The target was SlyA, a transcriptional regulator from Alphaproteobacteria. Its binding site combined a largely hydrophobic helical surface with a long, acidic C-terminal tail, and the starting binder was an 82-residue miniprotein of three helices.

Target sequence: MDGQVLKTPGHLVSLAARAFARLNEACLGPLGFGVGHLPVLVALENGVASTQRDLARFAKVEQPPMAQMLARMERDGLITRTRDPLDGRSSRIVLTPAARERLPQASASLFEGNREAMAGFSEEEQRKLVELLSRLIDNLDRLSCAEPDAGVTDIDIDIDE

Starting binder sequence: SVAEAFAARLMILAMVMSNSPEGQRIYQEAERMFERILKRAEERLERAESEEERERIERRAERQLRRLFRRALRAYFRHSSQ

Predicted complex (target, then binder):
């Protein structure tokens, strides 16, 4: 009698999550990025944060490892430091033109990798998978008893204006 | 297409902000607004009568999506500053 591989939804989701993590790193590596760079890159691209302190808070990373990451990114030509025009003693971190050019490519590479992971799935199958995973996530959130955070989102856009 | 380019960027937002219940809620709201912006843009494109009008509609949607992403990231930062 052959043993069966454990096929519970929880186990399979864990395997898929780890496999996606590896795929995302592989997609970004040729562009000189790691997945851990993404919070820094999007914060800089969108002007949300521009100092080491603010970037560390945005990315939820302590100051020493953020400093090490930023030093590596600067060495690799992804960022530069400029004098802060509002405070001459501090520096602002800025994306280089090269990093700005590569960000759309990073987005496209990640998107294509996700699409390739779904190869052979029909559109209906992909929609159903998303629906079922969303329901599972909702159940898991309910079991965690997380408190709702009313008033956190202020992102409404007037699409008729 | 604008839709494909911004779908790819939406994936990056998910990767950046969906690590906590609060980040997930911000992402989910951004995703809902993303879908609404695209749906309205497609409706306008169905009625467009010239290439110039189509370009205006697409540029408007692009501007709306960039604004959406900035607002979502700022909301996430405000939460992360706690």
């Amino acid at each position: 009698m052959d043993g069966q591989v454990l096929k519970t939804p929880g186990h399979l989701v864990s395997l898929a999550a780890r496999a996606f993590a590896r795929l995302n790193e592989a997609c970004l590596g040729p562009l000189g990025f790691g997945v851990g760079h993404l919070p820094v890159l999007v914060a800089l691209e969108n002007g949300v944060a521009s100092t080491q302190r603010d970037l560390a808070r945005f990315a939820k990373v302590e100051q020493p490892p953020m400093a090490q990451m930023l030093a590596r990114m600067e060495r690799d030509g992804l960022i530069t430091r400029t004098r802060d025009p509002l405070d001459g003693r501090s520096s602002r971190i800025v994306l280089t033109p090269a990093a700005r050019e590569r960000l759309p490519q990073a987005s496209a590479s990640l998107f294509e990798g996700n699409r390739e992971a779904m190869a052979g799935f029909s559109e209906e199958e992909q929609r159903k998978l998303v629906e079922l995973l969303s329901r599972l996530i909702d159940n898991l959130d309910r079991l965690s008893c997380a408190e709702p955070d009313a008033g956190v989102t202020d992102i409404d856009i007037d699409i008729d204006e | 297409s604008v839709a494909e380019a911004f779908a790819a960027r939406l994936m990056i937002l998910a990767m950046v902000m969906s690590n906590s219940p609060e980040g997930q809620r911000i992402y989910q709201e951004a995703e809902r607004m993303f879908e609404r912006i695209l749906k309205r843009a497609e409706e306008r494109l169905e009625r467009a009568e010239s290439e110039e009008e189509r370009e205006r509609i697409e540029r408007r949607a692009e501007r709306q999506l960039r604004r959406l992403f900035r607002r979502a990231l700022r909301a996430y930062f405000r939460h992360s500053s706690q």

The binder's first helix lay against target residues Leu38, Val42, Ser107, Leu110 and Phe111. The end of its third helix covered the target's Val48 and Phe58, while its second and third helices held the tail around Ile155, Ile157 and Ile159. All structures and changes in binding described here came from computation, not measurement.

Each design added several binder mutations to the template, meaning the best design so far, and was compared with it. No mutation was tried alone, so the explanations are inferences.

The first design combined Ala8 to Tyr, Arg60 to Met and Arg67 to Trp, which likely made it a far looser binder than the template. Ala8 had nestled against the target's Ser107 and Phe111, whereas the bulky tyrosine met Ser107 and Leu110, and binder Arg9 lost its salt bridge to target Glu45. Met60 could not replace the arginine's hydrogen bonds to the tail backbone at Asp160 and Glu161. Trp67 simply kept the contact with Ile157.

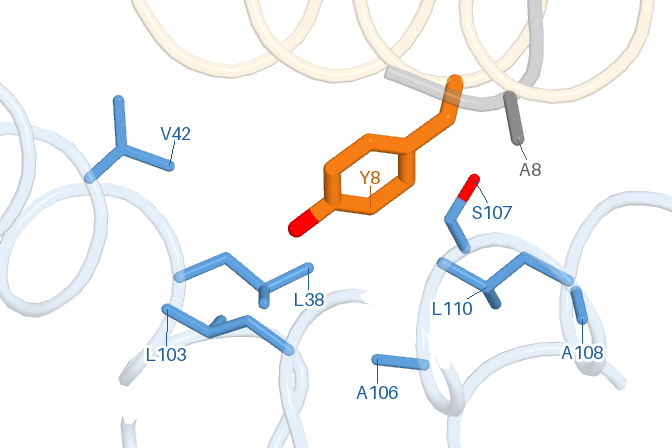
Ala8 to Tyr near the target's Ser107 and Leu110, with the old side chain gray, the new one orange and target residues blue. These views use one predicted model apiece and draw its polar contacts as dashes; the text follows the consensus of the predictions, so the two can differ.

According to the prediction, Arg36 to Leu, Arg70 to Ile and Tyr76 to Glu made the binder worse at holding the target. Glu76 stayed against the target's Phe58 and formed a salt bridge with Lys60, but an exposed ion pair may be poor payment for an aromatic ring. Leu36 gave up a marginal contact with the tail, Ile70 leaned on the target's Asn46, and the Arg9 salt bridge disappeared again.

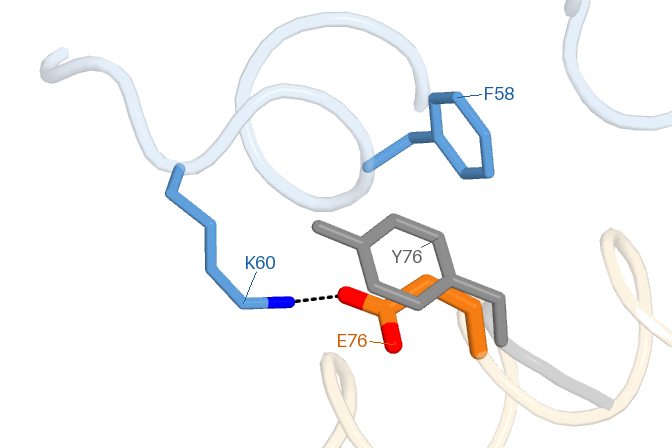
Tyr76 to Glu beside the target's Phe58 and Lys60.

Carrying Ala8 to Gln, Arg70 to Leu and Phe77 to Ile, the binder was predicted to be severely impaired. Phe77 had spanned the target's Val48, Asp54 and Phe58, while the shorter isoleucine reached only Phe58. Gln8 added a contact with the target's Ala108 but set a polar amide against Phe111, and Leu70 rested on Asn46. The shrunken patch and the misplaced amide were both plausible costs.

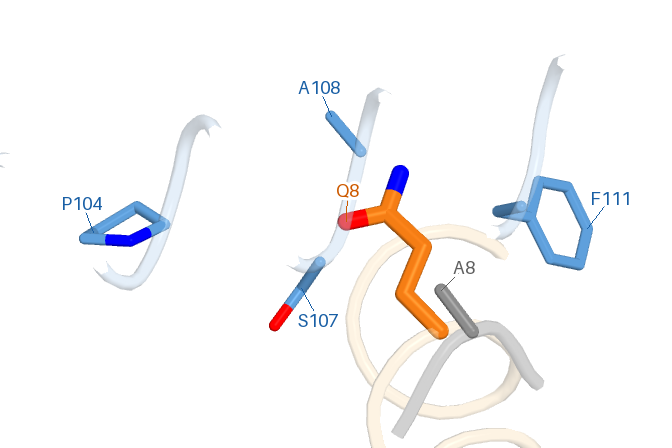
Ala8 to Gln among the target's Ser107, Ala108 and Phe111.

Once Gln64 to Glu, Arg67 to Lys and Phe77 to Tyr were introduced, modelled binding was neither tighter nor weaker. Tyr77 kept a ring against the target's Phe58, gave up Val48, reached Arg57 and hydrogen-bonded to Asp54. Along the tail, Glu64 lost the glutamine's bond to the Ile159 backbone, while Lys67 swapped contact with Ile157 for a bond to the Asp158 backbone. These exchanges seemed to cancel, and the template stayed.

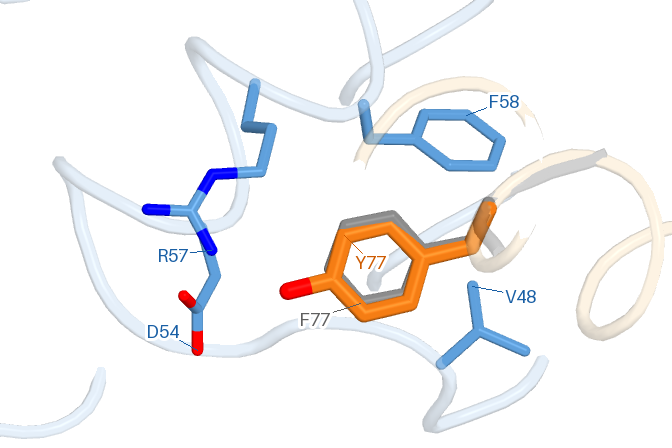
Phe77 to Tyr with the target's Asp54, Arg57 and Phe58.

The variant with Leu73 to Ile, Phe77 to Met and Arg78 to Asp was expected to lose affinity. Ile73 touched the same four target residues as the leucine, and Asp78 gained a salt bridge with the target's Arg57. Met77 reached Arg57 too but let go of Val48. The contacts offered no clear culprit, though losing a flat ring and adding a β-branched residue, which helices accommodate less readily, could both have mattered.

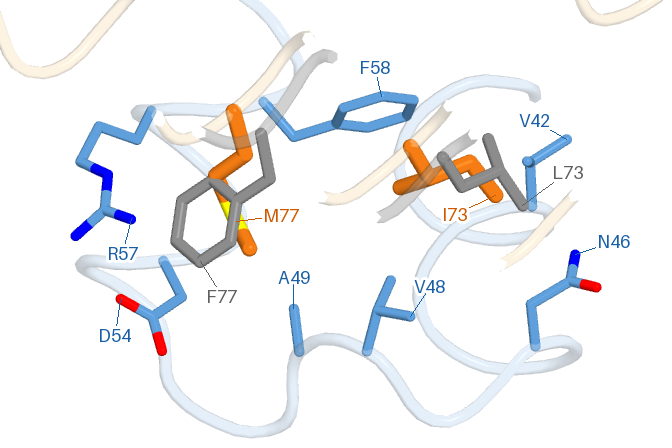
Leu73 to Ile and Phe77 to Met near the target's Val42, Val48, Arg57 and Phe58.

Ile12 to Met, Gln64 to Ala and Arg67 to Leu likely left the binder about as tight as the template. Ile12 had touched the target's Ser107 and Leu110, and the longer methionine also reached Leu38 and Val42. Ala64 replaced a hydrogen bond to Ile159 with nonpolar contact, and Leu67 stayed on Ile157. Binder arginines 40, 44 and 60 each lost a polar link to the tail, perhaps offsetting the extra packing. None of the three mutations was kept.

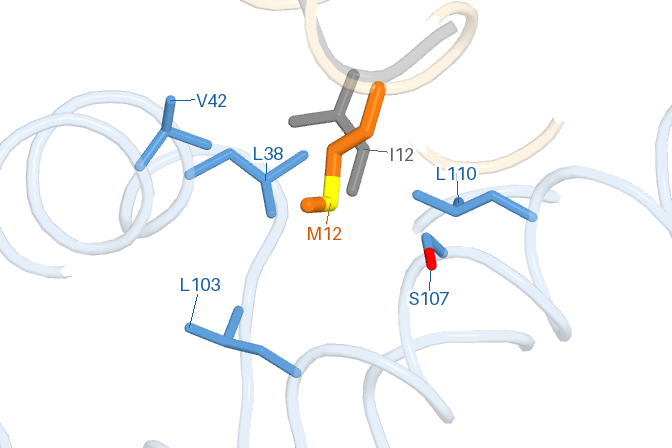
Ile12 to Met among the target's Leu38, Val42, Ser107 and Leu110.

The prediction for Glu22 to Ser, Arg36 to Met and Arg70 to Leu was a much poorer hold on the target. Ser22 removed a negative charge from beside the target's Asp149 but only grazed its surroundings. Met36 picked up the tail's Ile159, and Leu70 remained as peripheral as the arginine. These local changes hardly explained the drop, although elsewhere the Arg9 salt bridge broke and binder Leu73 parted from target Phe58.

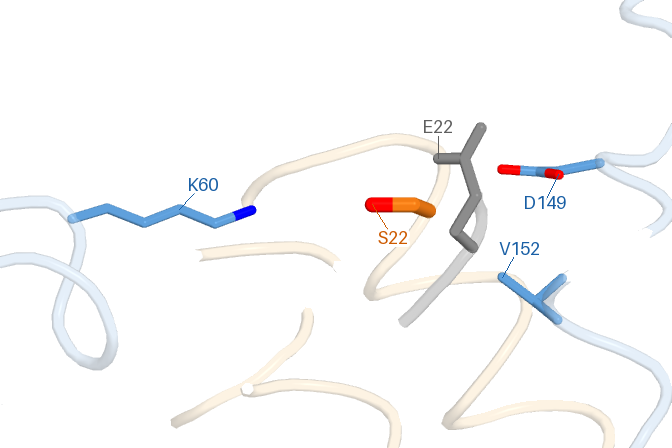
Glu22 to Ser near the target's Lys60, Asp149 and Val152.

With Glu22 to Gln, Ala75 to Gln and His79 to Val, the binder showed improved computed binding. Gln22 shed the charge near the target's Asp149 and, unlike serine, was long enough to lie against Pro148 and Val152. Where Ala75 had only brushed the tail, Gln75 met Val152 and Thr153 and hydrogen-bonded to the Thr153 backbone. Val79 settled against Gly151 in place of a faint histidine contact with Asp149. Together they appeared to secure a loosely held stretch of tail, and this design became the template.

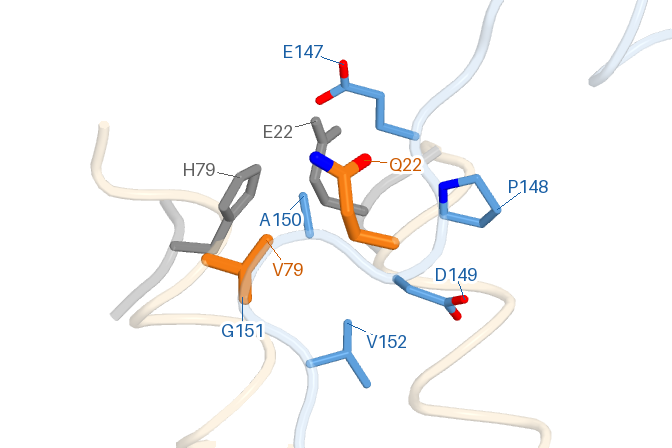
Glu22 to Gln and His79 to Val along the target's Pro148, Asp149, Gly151 and Val152.

After Met11 to Tyr and Ile12 to Met were introduced, the binder was predicted to be tighter. Tyr11 kept the methionine's target partners, Leu110, Phe111 and Asn114, but offered them a broad, rigid ring. Met12 again extended to Leu38 and Val42. Fuller coverage of this hydrophobic surface probably helped, though the credit could not be divided. Both mutations joined the template.

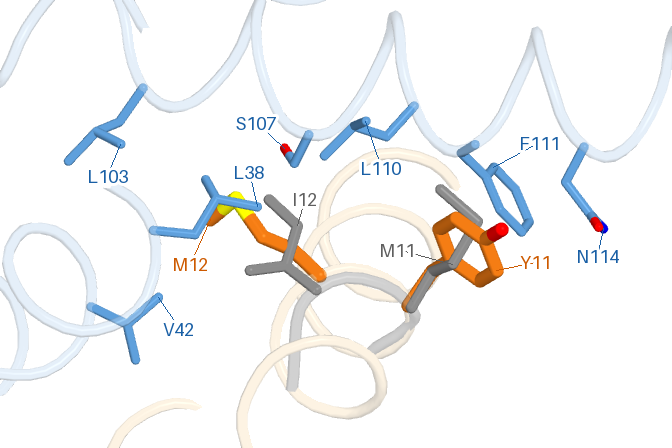
Met11 to Tyr and Ile12 to Met against the target's Leu38, Val42, Leu110, Phe111 and Asn114.

The variant bearing Ala8 to Tyr, Gln75 to Leu and Tyr76 to Gln was expected to lose a great deal of affinity. Leu75 touched the target's Val152 and Ile155, but its side chain could not hydrogen-bond to Thr153. Gln76 stayed by Phe58 without an aromatic ring. Tyr8 added Ala108 to the alanine's contacts, yet binder Met15 and Val16 lost target Leu110 and Phe58 respectively, suggesting that the first helix sat less well.

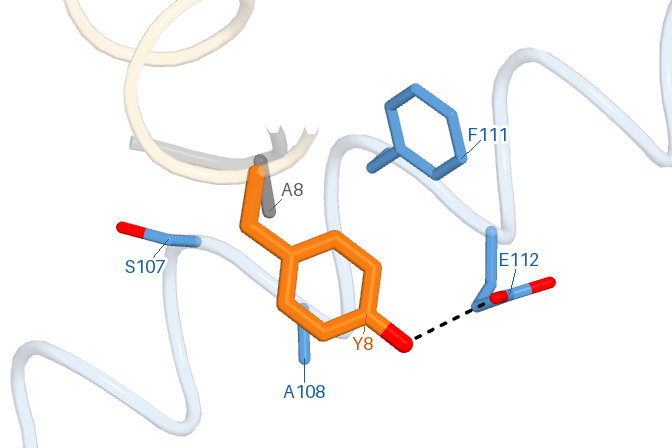
Ala8 to Tyr beside the target's Ser107, Ala108 and Phe111.

Arg40 to Ala, Leu68 to Phe and Phe77 to Trp likely loosened binding greatly. Ala40 forfeited both the arginine's contact with the target's Ile159 and its salt bridge to Asp160. Phe68, although larger than leucine, no longer engaged Ile155 or Ile157. Trp77 kept the template's contacts with Asp54, Arg57 and Phe58, so the two lost tail anchors were the more evident explanation.

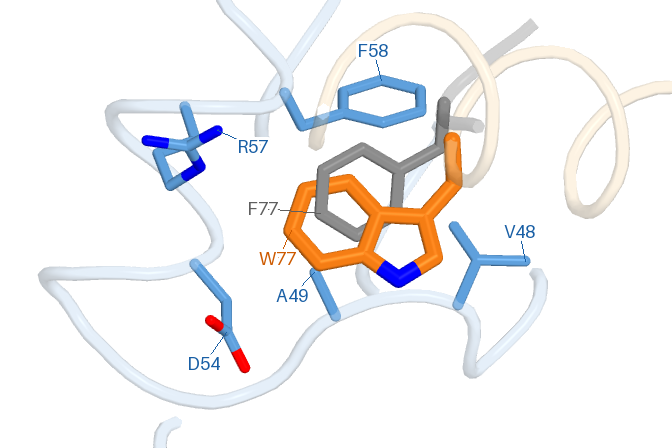
Phe77 to Trp beside the target's Asp54, Arg57 and Phe58.

According to the model, Ala8 to Ser and Leu73 to Phe made the binder far worse at holding the target. Ser8 kept the target's Ser107 and Phe111 as neighbours, and Phe73 added Phe58 to the leucine's Val42, Asn46 and Val48. Binder Gln75 lost some contact with target Thr153, but the contacts alone did not account for so large a fall. A partly buried hydroxyl or a crowded ring may have been responsible.

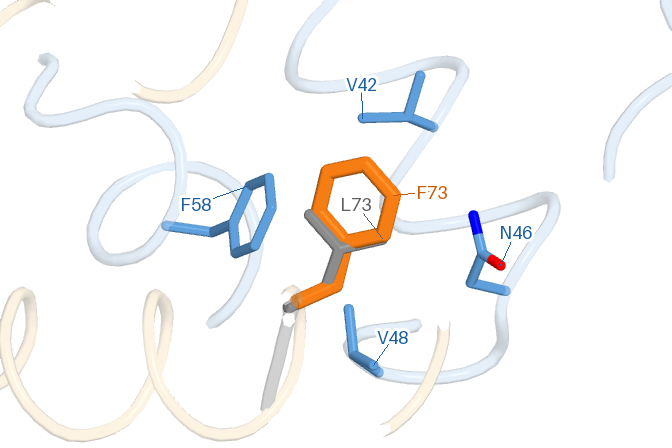
Leu73 to Phe among the target's Val42, Asn46, Val48 and Phe58.

Carrying Pro21 to Met, Phe69 to Asn and Arg70 to Asp, the binder was heavily impaired in predicted binding. Pro21 had rested against the target's Ala146 and Pro148, whereas methionine met Asp141 instead, and binder Gln22 also lost Pro148. Asn69 turned a glancing contact with Asn46 into a hydrogen bond, while Asp70 stayed marginal. The start of the tail had probably lost its support, and the added negative charge may have suited this acidic target poorly.

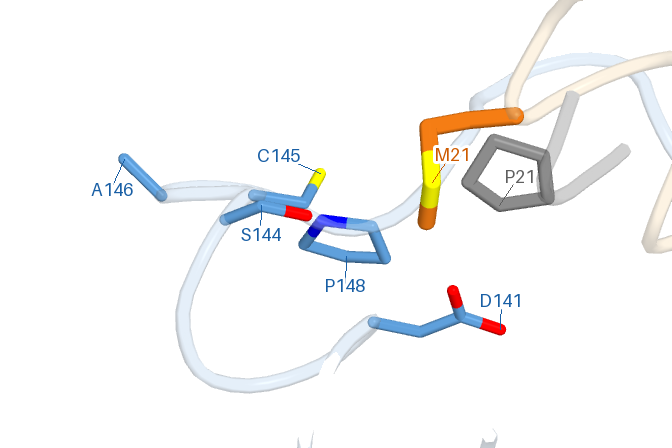
Pro21 to Met near the target's Asp141, Ala146 and Pro148.

Once Ala8 to Leu, Gln22 to Asp and Arg67 to Lys were in place, the binder was computed to be much weaker. Asp22 hydrogen-bonded to the backbone of the target's Asp149, but restored the like-charge pairing there and lost Pro148. Lys67 kept Ile157 while dropping the template's salt bridge to Glu161. Leu8 reached Ala108, yet binder Ala7 came away from target Phe111, possibly through crowding.

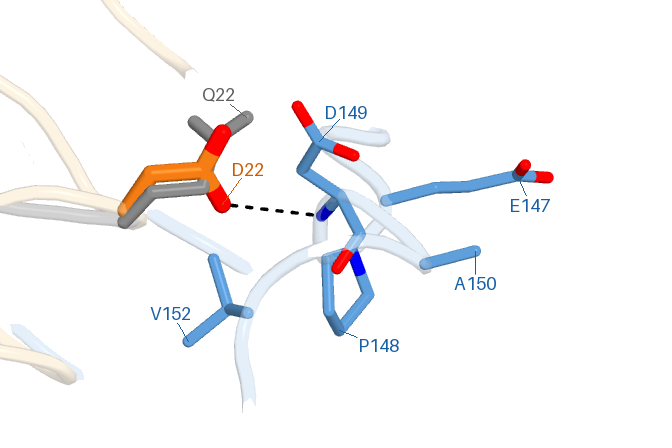
Gln22 to Asp near the target's Pro148, Asp149 and Val152.

The variant with Ala8 to Pro, Leu13 to Val and Gln24 to Arg was expected to gain affinity. Gln24 had only skimmed the target's Ile137 and Asp141, but arginine laid its chain against the first and formed a salt bridge with the second. Pro8 touched Ser107, Ala108 and Phe111, as glutamine and leucine had, but with a compact nonpolar ring. Val13, like the leucine, scarcely met Val42. The salt bridge was the most visible gain, and all three mutations entered the template.

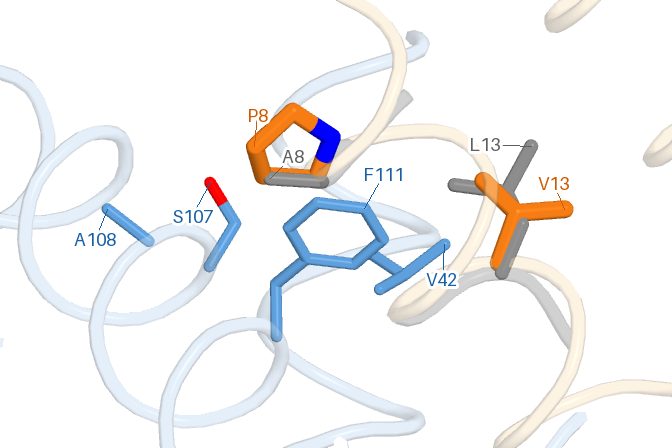
Ala8 to Pro and Leu13 to Val near the target's Val42, Ser107, Ala108 and Phe111.

Glu29 to Gln, Glu49 to Arg and Gln64 to Asp likely made the binder neither tighter nor looser. Gln29 turned a like-charge approach to the target's Asp154 into a hydrogen bond while keeping Ile155. However, Asp64 lost the glutamine's bond to the Asp158 backbone, and binder Arg44 lost its salt bridge to Asp160. Position 49 lay in a loop and made no lasting target contact either way. The template was retained.

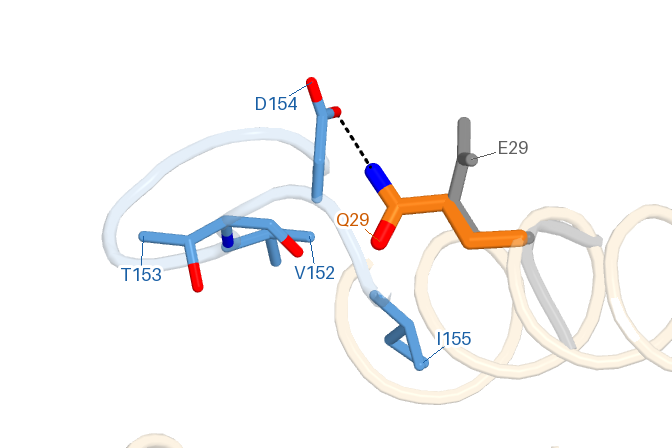
Glu29 to Gln beside the target's Asp154 and Ile155.

The best design was therefore the one that introduced Pro8, Val13 and Arg24, having inherited Tyr11, Met12, Gln22, Gln75 and Val79. It was predicted to bind far better than the starting binder, with a confidently modelled interface.

Final binder sequence: SVAEAFAPRLYMVAMVMSNSPQGRRIYQEAERMFERILKRAEERLERAESEEERERIERRAERQLRRLFRRALRQYFRVSSQ

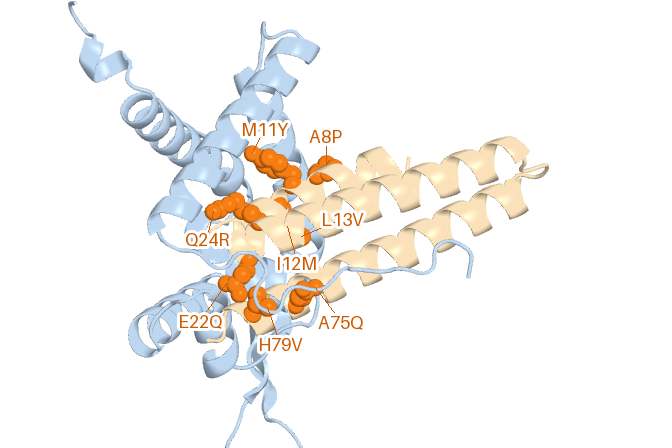
The final complex, with the target pale blue, the binder pale orange and side chains that differ from the start as orange spheres.

On the target's helical surface, the predictions favored broad hydrophobic coverage from binder Tyr11, Met12, Met15 and Val16, with a compact nonpolar residue, alanine or proline, at position 8. Every design with a bulky or polar residue there fared much worse, though always alongside other mutations. Around the target's Val42, Val48 and Phe58, they favored leucine at binder position 73, tyrosine at 76 and phenylalanine or tyrosine at 77.

Along the tail, the predictions favored Pro21 and a neutral Gln22 against the target's Pro148, Gln75 bonding to the Thr153 backbone, Val79 against Gly151, and Leu68 on Ile155 and Ile157. Binder arginines at 24, 40, 44 and 60 suited the target's Asp141, Asp160 and Glu161, whereas position 64 tolerated several side chains. The changes to avoid were placing an acid beside the target's Asp149, stripping away the tail anchors, and replacing the binder's Arg70, which accompanied a predicted loss every time despite its slight contact with the target.